# Mutating a Nanobody against a DUF3158 Family Protein

The target is a DUF3158 family protein, possibly one domain of it.

Target sequence: MNEFYKDEYANTLSSTDYQFAKQHLSLKGLLKPFKGKGEYEILLQEIESHLSRLENIAERLINDTRDKLPIKYLPFYLKKRRLSNGSVYLSWKYKKIVIVDGKTSRTEIEGKRLILDALEQNNLSHEDKNFIRQLEIDRLTLNFQMRVCIRIRHLINEMLPKFDELNTN

Starting nanobody, the first baseline, numbered sequentially along the chain: QVKLQESGGGLVQPGGSLRLSCASSVPLSNILAMGWYRQAPGKQRELVAGISVFGSTNYADSVKGRFTISRDDAKNTVFLQMNSLTTEDTAVYYCNAALFVEERLYQYWGQGTQVTVSS

Every structure here, and every verdict on binding, comes from computation; nothing has been measured.

## 1. L32S

The mutation L32S, in CDR1, is expected to hurt badly, so the baseline is unchanged. In the baseline, L32 lies against the target's L74, A118 and L124. With serine there, the model no longer settles on a reliable docked arrangement. A likely reason is that serine is too small and polar to replace leucine on this largely nonpolar surface.

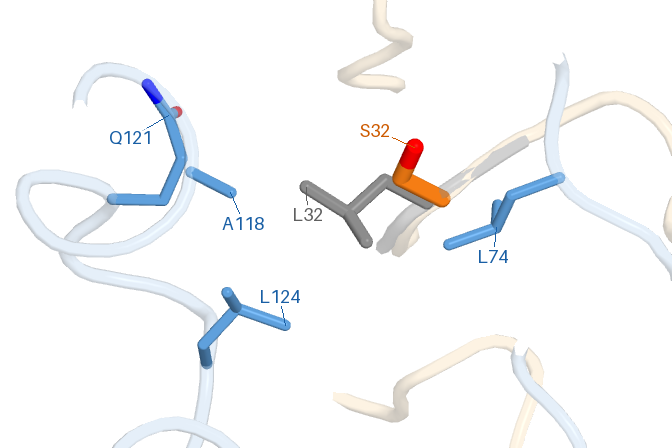
L32S laid onto the earlier design's pose, with the old side chain in gray, the new one in orange and the target's L74, A118, Q121 and L124 in blue. Each close-up shows one of several predicted models, with close polar atoms joined by dashes; the text goes by what most predictions agree on, which may be fewer bonds.

## 2. L32Y and N58Y

This mutant pairs L32Y in CDR1 with N58Y in CDR2, and together they are expected to hurt badly. The baseline stays. L32 has the nonpolar contacts just described, while N58 rests on the target's S125. Neither new tyrosine has a dependable predicted position. Two bulky side chains arriving at once may be hard to accommodate, but the pair cannot show which one matters more.

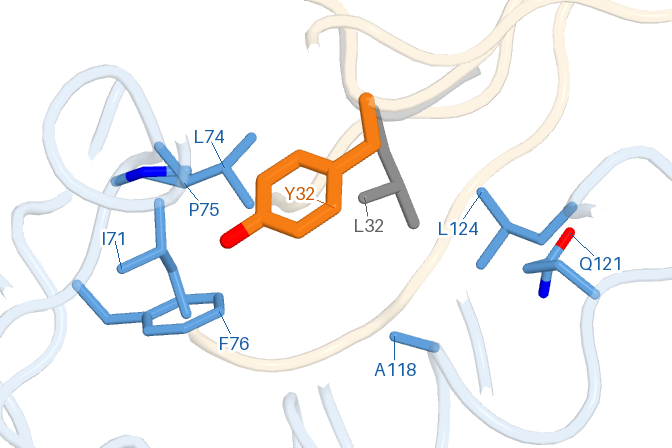
L32Y laid onto the earlier design's pose, near the target's I71, L74, P75, F76, A118, Q121 and L124.

## 3. S52K and L99K

Here S52K in CDR2 joins L99K in CDR3. Large harm is expected from the pair, and neither mutation is kept. S52 hydrogen-bonds to the target's D128, and L99 only grazes I99 of the target. Once both are lysine, the binding arrangement becomes uncertain. Lysine's positive charge could in principle suit D128, so the contacts do not explain the result, nor do they separate the two mutations.

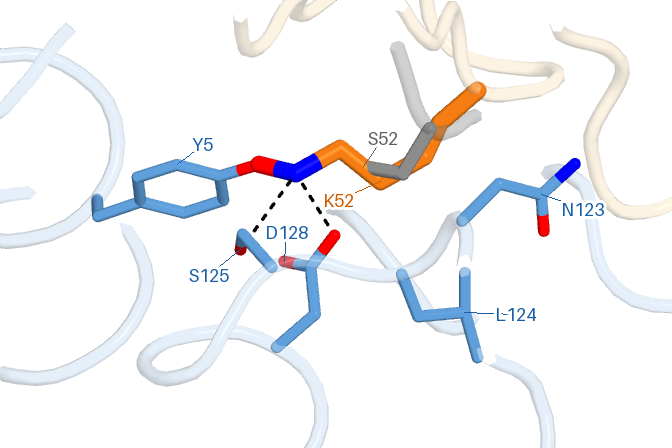
S52K, with the target's Y5, N123, L124, S125 and D128.

## 4. L32F and S56T

L32F in CDR1 and S56T in CDR2 are together expected to help, and this mutant becomes the baseline. F32 keeps all three of leucine's contacts: L74, A118 and L124. At position 56, serine's hydrogen bond to the target's S125 gives way to one from threonine to D128, along with contact with Y5. The binder's A33 loses its contacts with N123 and L124. Phenylalanine probably suits the nonpolar surface because it is large and lacks a polar group, though the gain belongs to the pair.

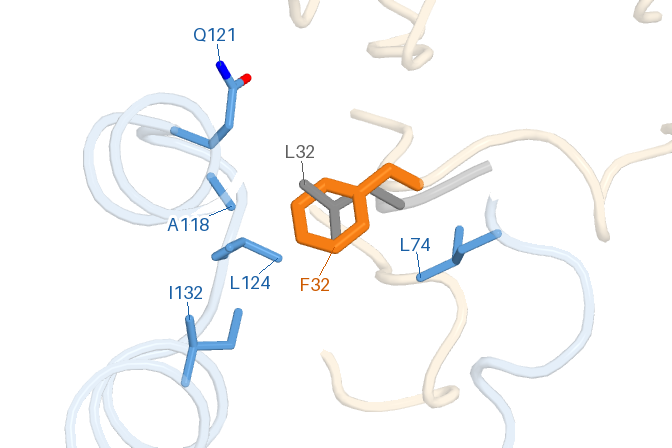
L32F, with the target's L74, A118, Q121, L124 and I132.

## 5. G35Q and R104S

Next come G35Q, in CDR1, and R104S, in CDR3. The combination is expected to hurt badly, leaving the baseline as it was. G35 lies at the edge of the target's N123. R104 does more: it forms a salt bridge with D117, despite having the like-charged R113 close by. The mutant has no trustworthy docked arrangement. Serine cannot supply arginine's charge, which may contribute, but the effect of G35Q is not separated.

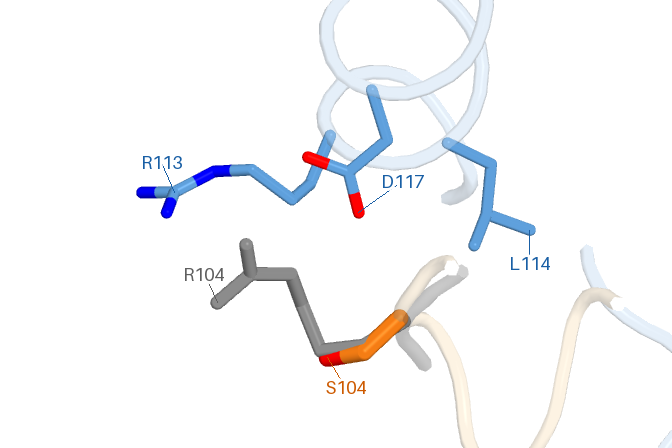
R104S laid onto the earlier design's pose, with the target's R113, L114 and D117.

## 6. S29T and N96G

With S29T in CDR1 and N96G in CDR3, the mutant is expected to fare far worse than the baseline, which is retained. S29 has only slight contact with the target's Y73, whereas N96 hydrogen-bonds to N123. Predicted placement at the interface is lost. Glycine has no side chain with which to make that hydrogen bond, a plausible part of the cause, although S29T changes at the same time.

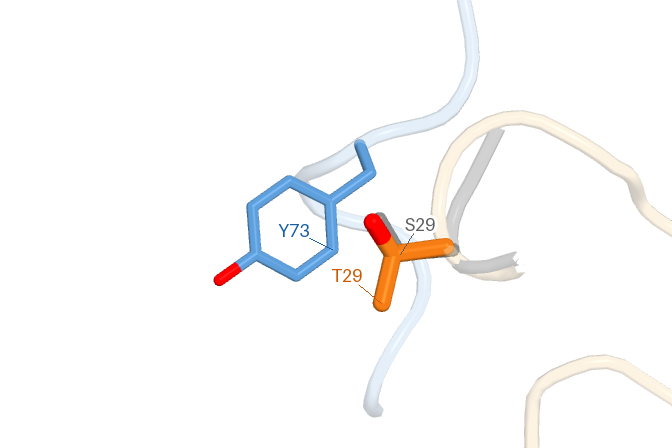
S29T laid onto the earlier design's pose, beside the target's Y73.

## 7. E103D

E103D, in CDR3, is expected neither to help nor to hurt noticeably, and the baseline is not replaced. E103 lies against the target's I109. The shorter aspartate instead comes only marginally near E110, R113, L114 and D117. Elsewhere, E102 loses its backbone hydrogen bond to Y94, while T56 gains a hydrogen bond to S125. These losses and gains may roughly offset each other.

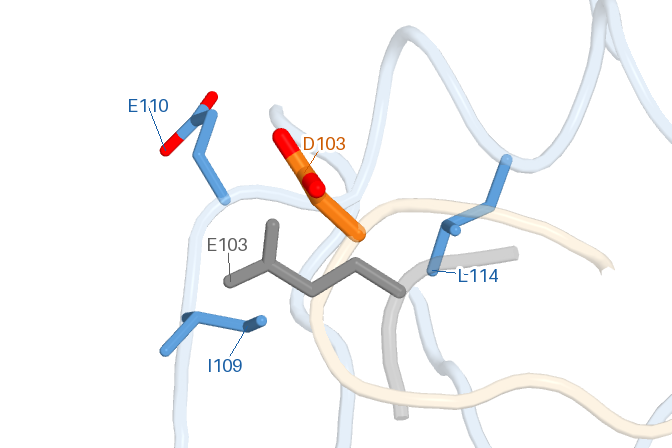
E103D, with the target's I109, E110 and L114.

## 8. N96F and L105P

N96F and L105P both fall in CDR3, and as a pair they are expected to hurt badly. Neither is carried forward. N96 hydrogen-bonds to the target's N123; L105 touches D117 and Q121 and also makes a backbone hydrogen bond to D117. The mutant's pose cannot be relied on. Proline lacks the backbone N–H of other residues, so it may disturb the loop, but N96F also removes a polar side chain.

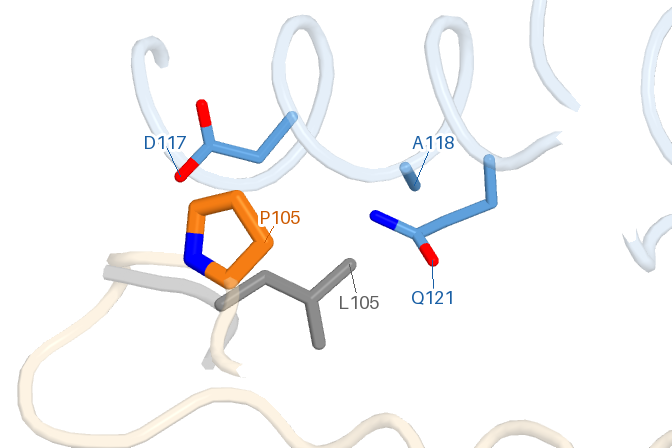
L105P laid onto the earlier design's pose, with the target's D117, A118 and Q121.

## 9. F100Y and Q107D

F100Y and Q107D, both in CDR3, are together expected to help, and the baseline now includes them. Y100 keeps contact with the target's P75, F76 and L114, gives up L74, and adds a side-chain hydrogen bond to the backbone of L114. D107 preserves the hydrogen bond that Q107 makes to Q121. The binder's Y37 also gains a hydrogen bond to N123. Tyrosine may be useful here because it adds a polar group while keeping an aromatic ring; the share due to Q107D is unknown.

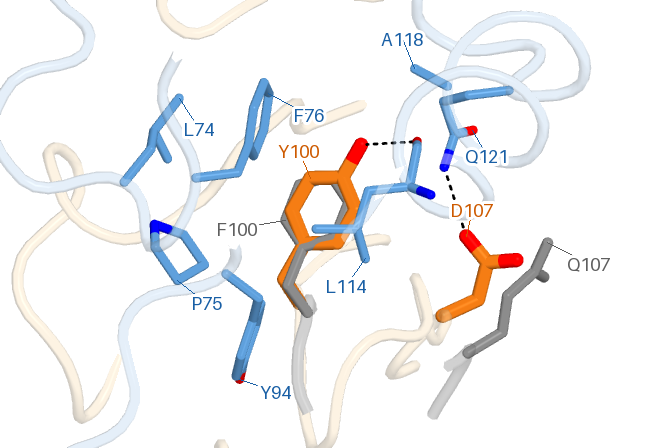
F100Y and Q107D, with the target's L74, P75, F76, Y94, L114, A118 and Q121.

## 10. S29K

S29K, a single mutation in CDR1, is expected to help greatly and supplies the next baseline. Both serine and lysine touch the target's Y73. What changes is around them: the side chain of N30 now hydrogen-bonds to the backbone of Y73, F32 reaches I132, and V53 meets P70. Lysine's longer side chain may favor this fuller set of contacts, but no acidic target partner is seen for its charge.

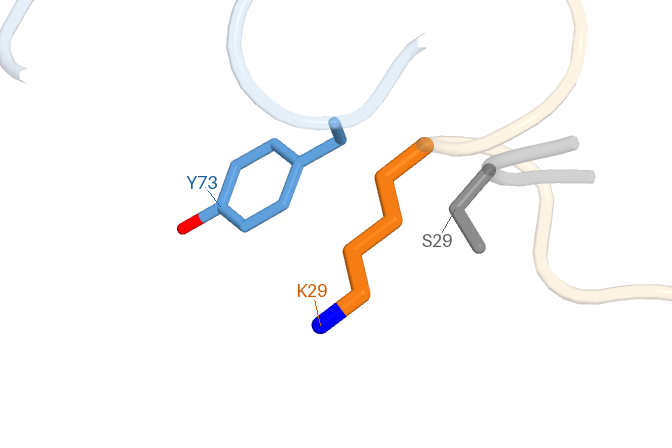
S29K beside the target's Y73.

## 11. N30Y

For N30Y, next door in CDR1, little change is expected, and the baseline holds. N30's hydrogen bond to the backbone of Y73 disappears, and Y30 lies against Y73 instead. F32 also loses contact with I132. Aromatic contact may make up for the missing hydrogen bond.

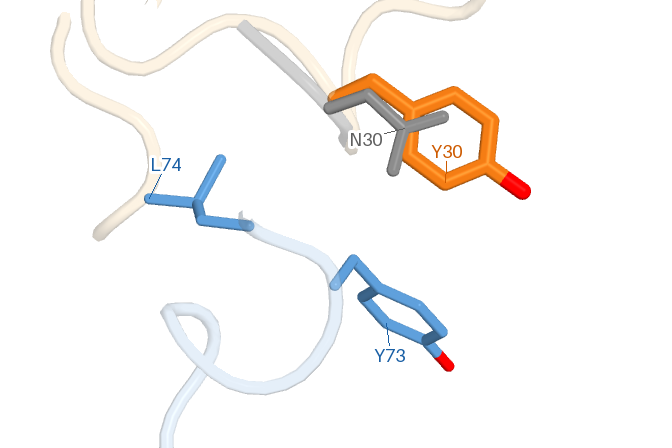
N30Y, with the target's Y73 and L74.

## 12. E103A and R104E

This mutant combines E103A and R104E, neighbors in CDR3. It is expected to hurt, so the baseline remains. E103 touches the target's Y94 and I109; A103 retains only I109. R104's salt bridge with D117 is replaced by one between E104 and R113. Thus the new charge does find a partner, but the exchange is not predicted to pay off. Repulsion from D117 could be one reason, with the contribution of E103A unresolved.

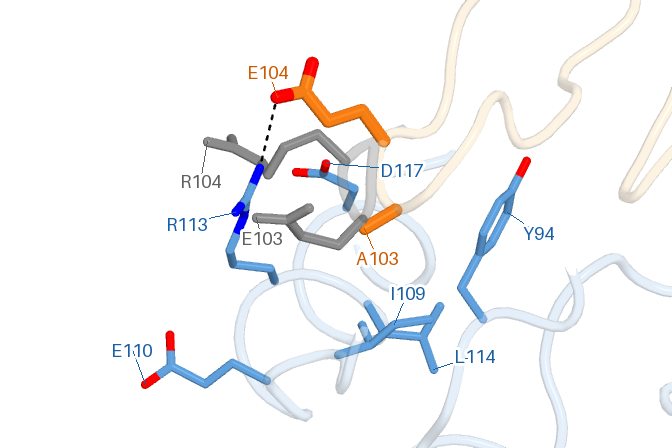
E103A and R104E, with the target's Y94, I109, E110, R113, L114 and D117.

## 13. N30Y and R104E

N30Y in CDR1 is now paired with R104E in CDR3, and the result is expected to hurt. The baseline keeps its place. Y30 has only marginal contact with the target's Y73 and L74, and E104 has little with D117. The backbone hydrogen bond from L105 to D117 is also gone. Losing arginine's attraction to D117 is a plausible factor.

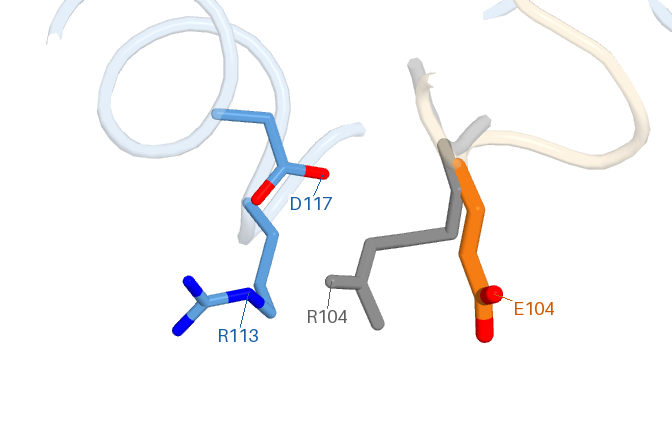
R104E, with the target's R113 and D117.

## 14. R104E

Tested alone, the CDR3 mutation R104E is expected to hurt badly, and it is not adopted. The salt bridge with the target's D117 vanishes, leaving E104 just at that residue's edge. Backbone hydrogen bonds from Y100 to Y94 and from L105 to D117 disappear too. With no companion mutation to blame, the charge reversal itself is implicated: glutamate and D117 are both negative and should repel.

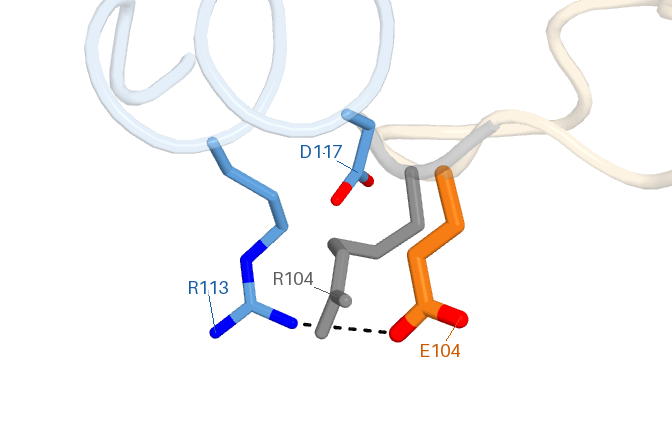
R104E as a single mutation, with the target's R113 and D117.

## 15. N30Y and G55A

N30Y in CDR1 and G55A in CDR2 are expected to make no real difference together, so the baseline stands. Y30 again trades the hydrogen bond to Y73's backbone for contact with that residue. G55 has no steady target contact, while A55 touches Y5. Y100 loses its backbone hydrogen bond to Y94. The small new contacts may balance what is lost.

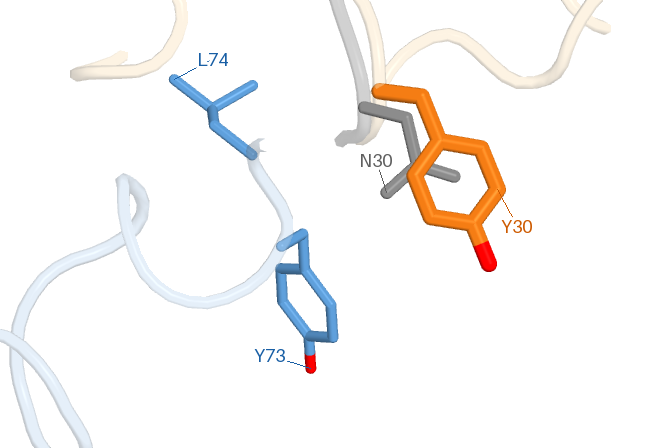
N30Y, with the target's Y73 and L74.

## 16. G55A and R104E

When G55A in CDR2 accompanies R104E in CDR3, the mutant is expected to hurt badly, and the baseline is kept. G55 starts without a steady contact; R104 starts with its salt bridge to the target's D117. No dependable interface is predicted afterward. The unfavorable charge at position 104 probably contributes, as the single mutation suggests.

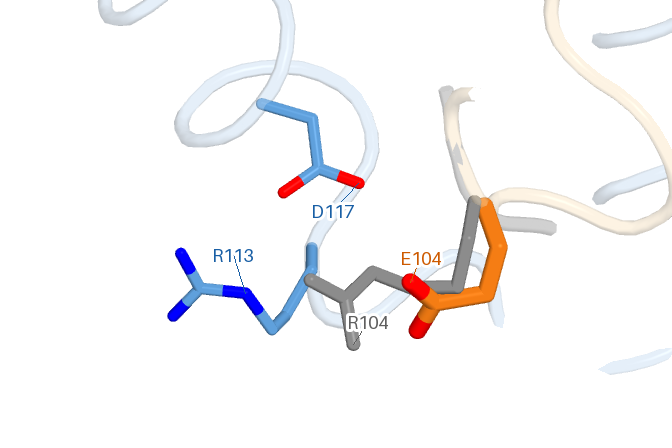
R104E laid onto the earlier design's pose, with the target's R113 and D117.

## 17. K29W

K29W, in CDR1, is expected to hurt, and lysine is retained. W29 makes much less contact with the target's Y73 than K29 does. N30 loses its hydrogen bond to Y73's backbone, E102 its backbone hydrogen bond to Y94, and E103 its contact with Y94; A33 gains a backbone hydrogen bond to N123. Tryptophan's rigid bulk may fit less well than lysine's flexible chain.

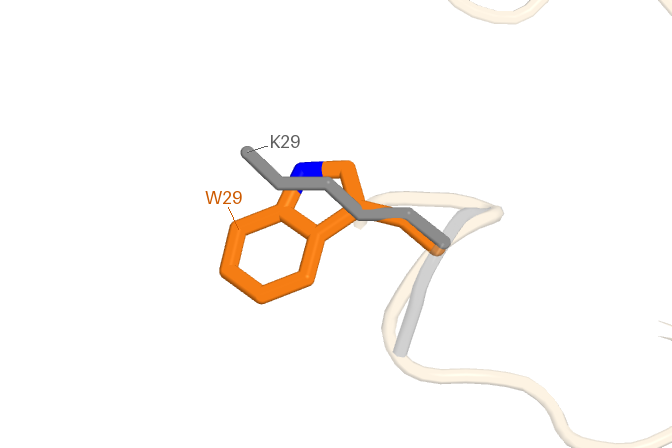
K29W, with the old binder laid onto the new pose and no target residue close enough to be drawn.

## The best design

The S29K mutant is the overall best, predicted to be far better than the starting nanobody. It carries S29K, L32F, S56T, F100Y and Q107D.

Final nanobody: QVKLQESGGGLVQPGGSLRLSCASSVPLKNIFAMGWYRQAPGKQRELVAGISVFGTTNYADSVKGRFTISRDDAKNTVFLQMNSLTTEDTAVYYCNAALYVEERLYDYWGQGTQVTVSS

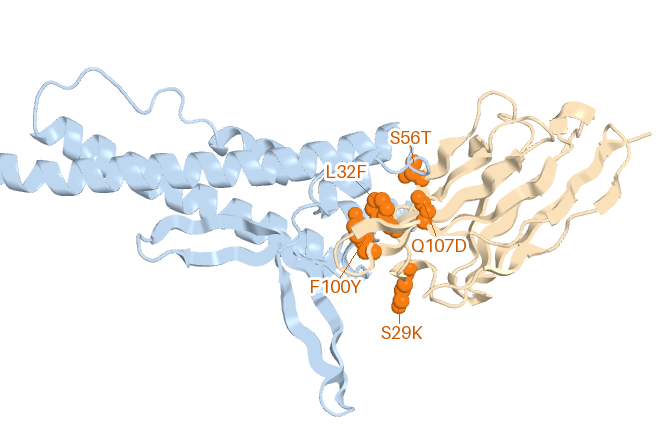
The whole final complex, with the target in pale blue, the binder in pale orange and the side chains that differ from the start as orange spheres.

## What this target wants from a binder

The predictions favor a large, nonpolar side chain at position 32, facing the target's L74, A118, L124 and I132. Phenylalanine appears in a favorable pair, serine alone is strongly disfavored, and tyrosine remains unresolved because it was tried only with N58Y. In CDR2, F54 complements this with contacts to P70, I71, F131 and I132, though it was never varied.

At position 29, lysine is favored over both serine and tryptophan. Position 30 is more forgiving: asparagine and tyrosine look similar against Y73. At position 100, an aromatic residue facing P75, F76 and L114 seems suitable, with tyrosine favored as part of a pair.

Position 104 calls for positive charge opposite D117. Glutamate is disfavored in every mutant that contains it, including the single one, and serine also appears in an unfavorable pair. Position 103 tolerates aspartate.

Polar partners matter too. Keeping N96 near N123, S52 near D128 and L105 near D117 and Q121 is the cautious choice, since changes there appear only in unfavorable pairs. T56 near D128 and D107 near Q121 belong to favorable pairs, but their separate value is untested. Above all, the predictions advise against a small polar residue at position 32 and negative charge at position 104.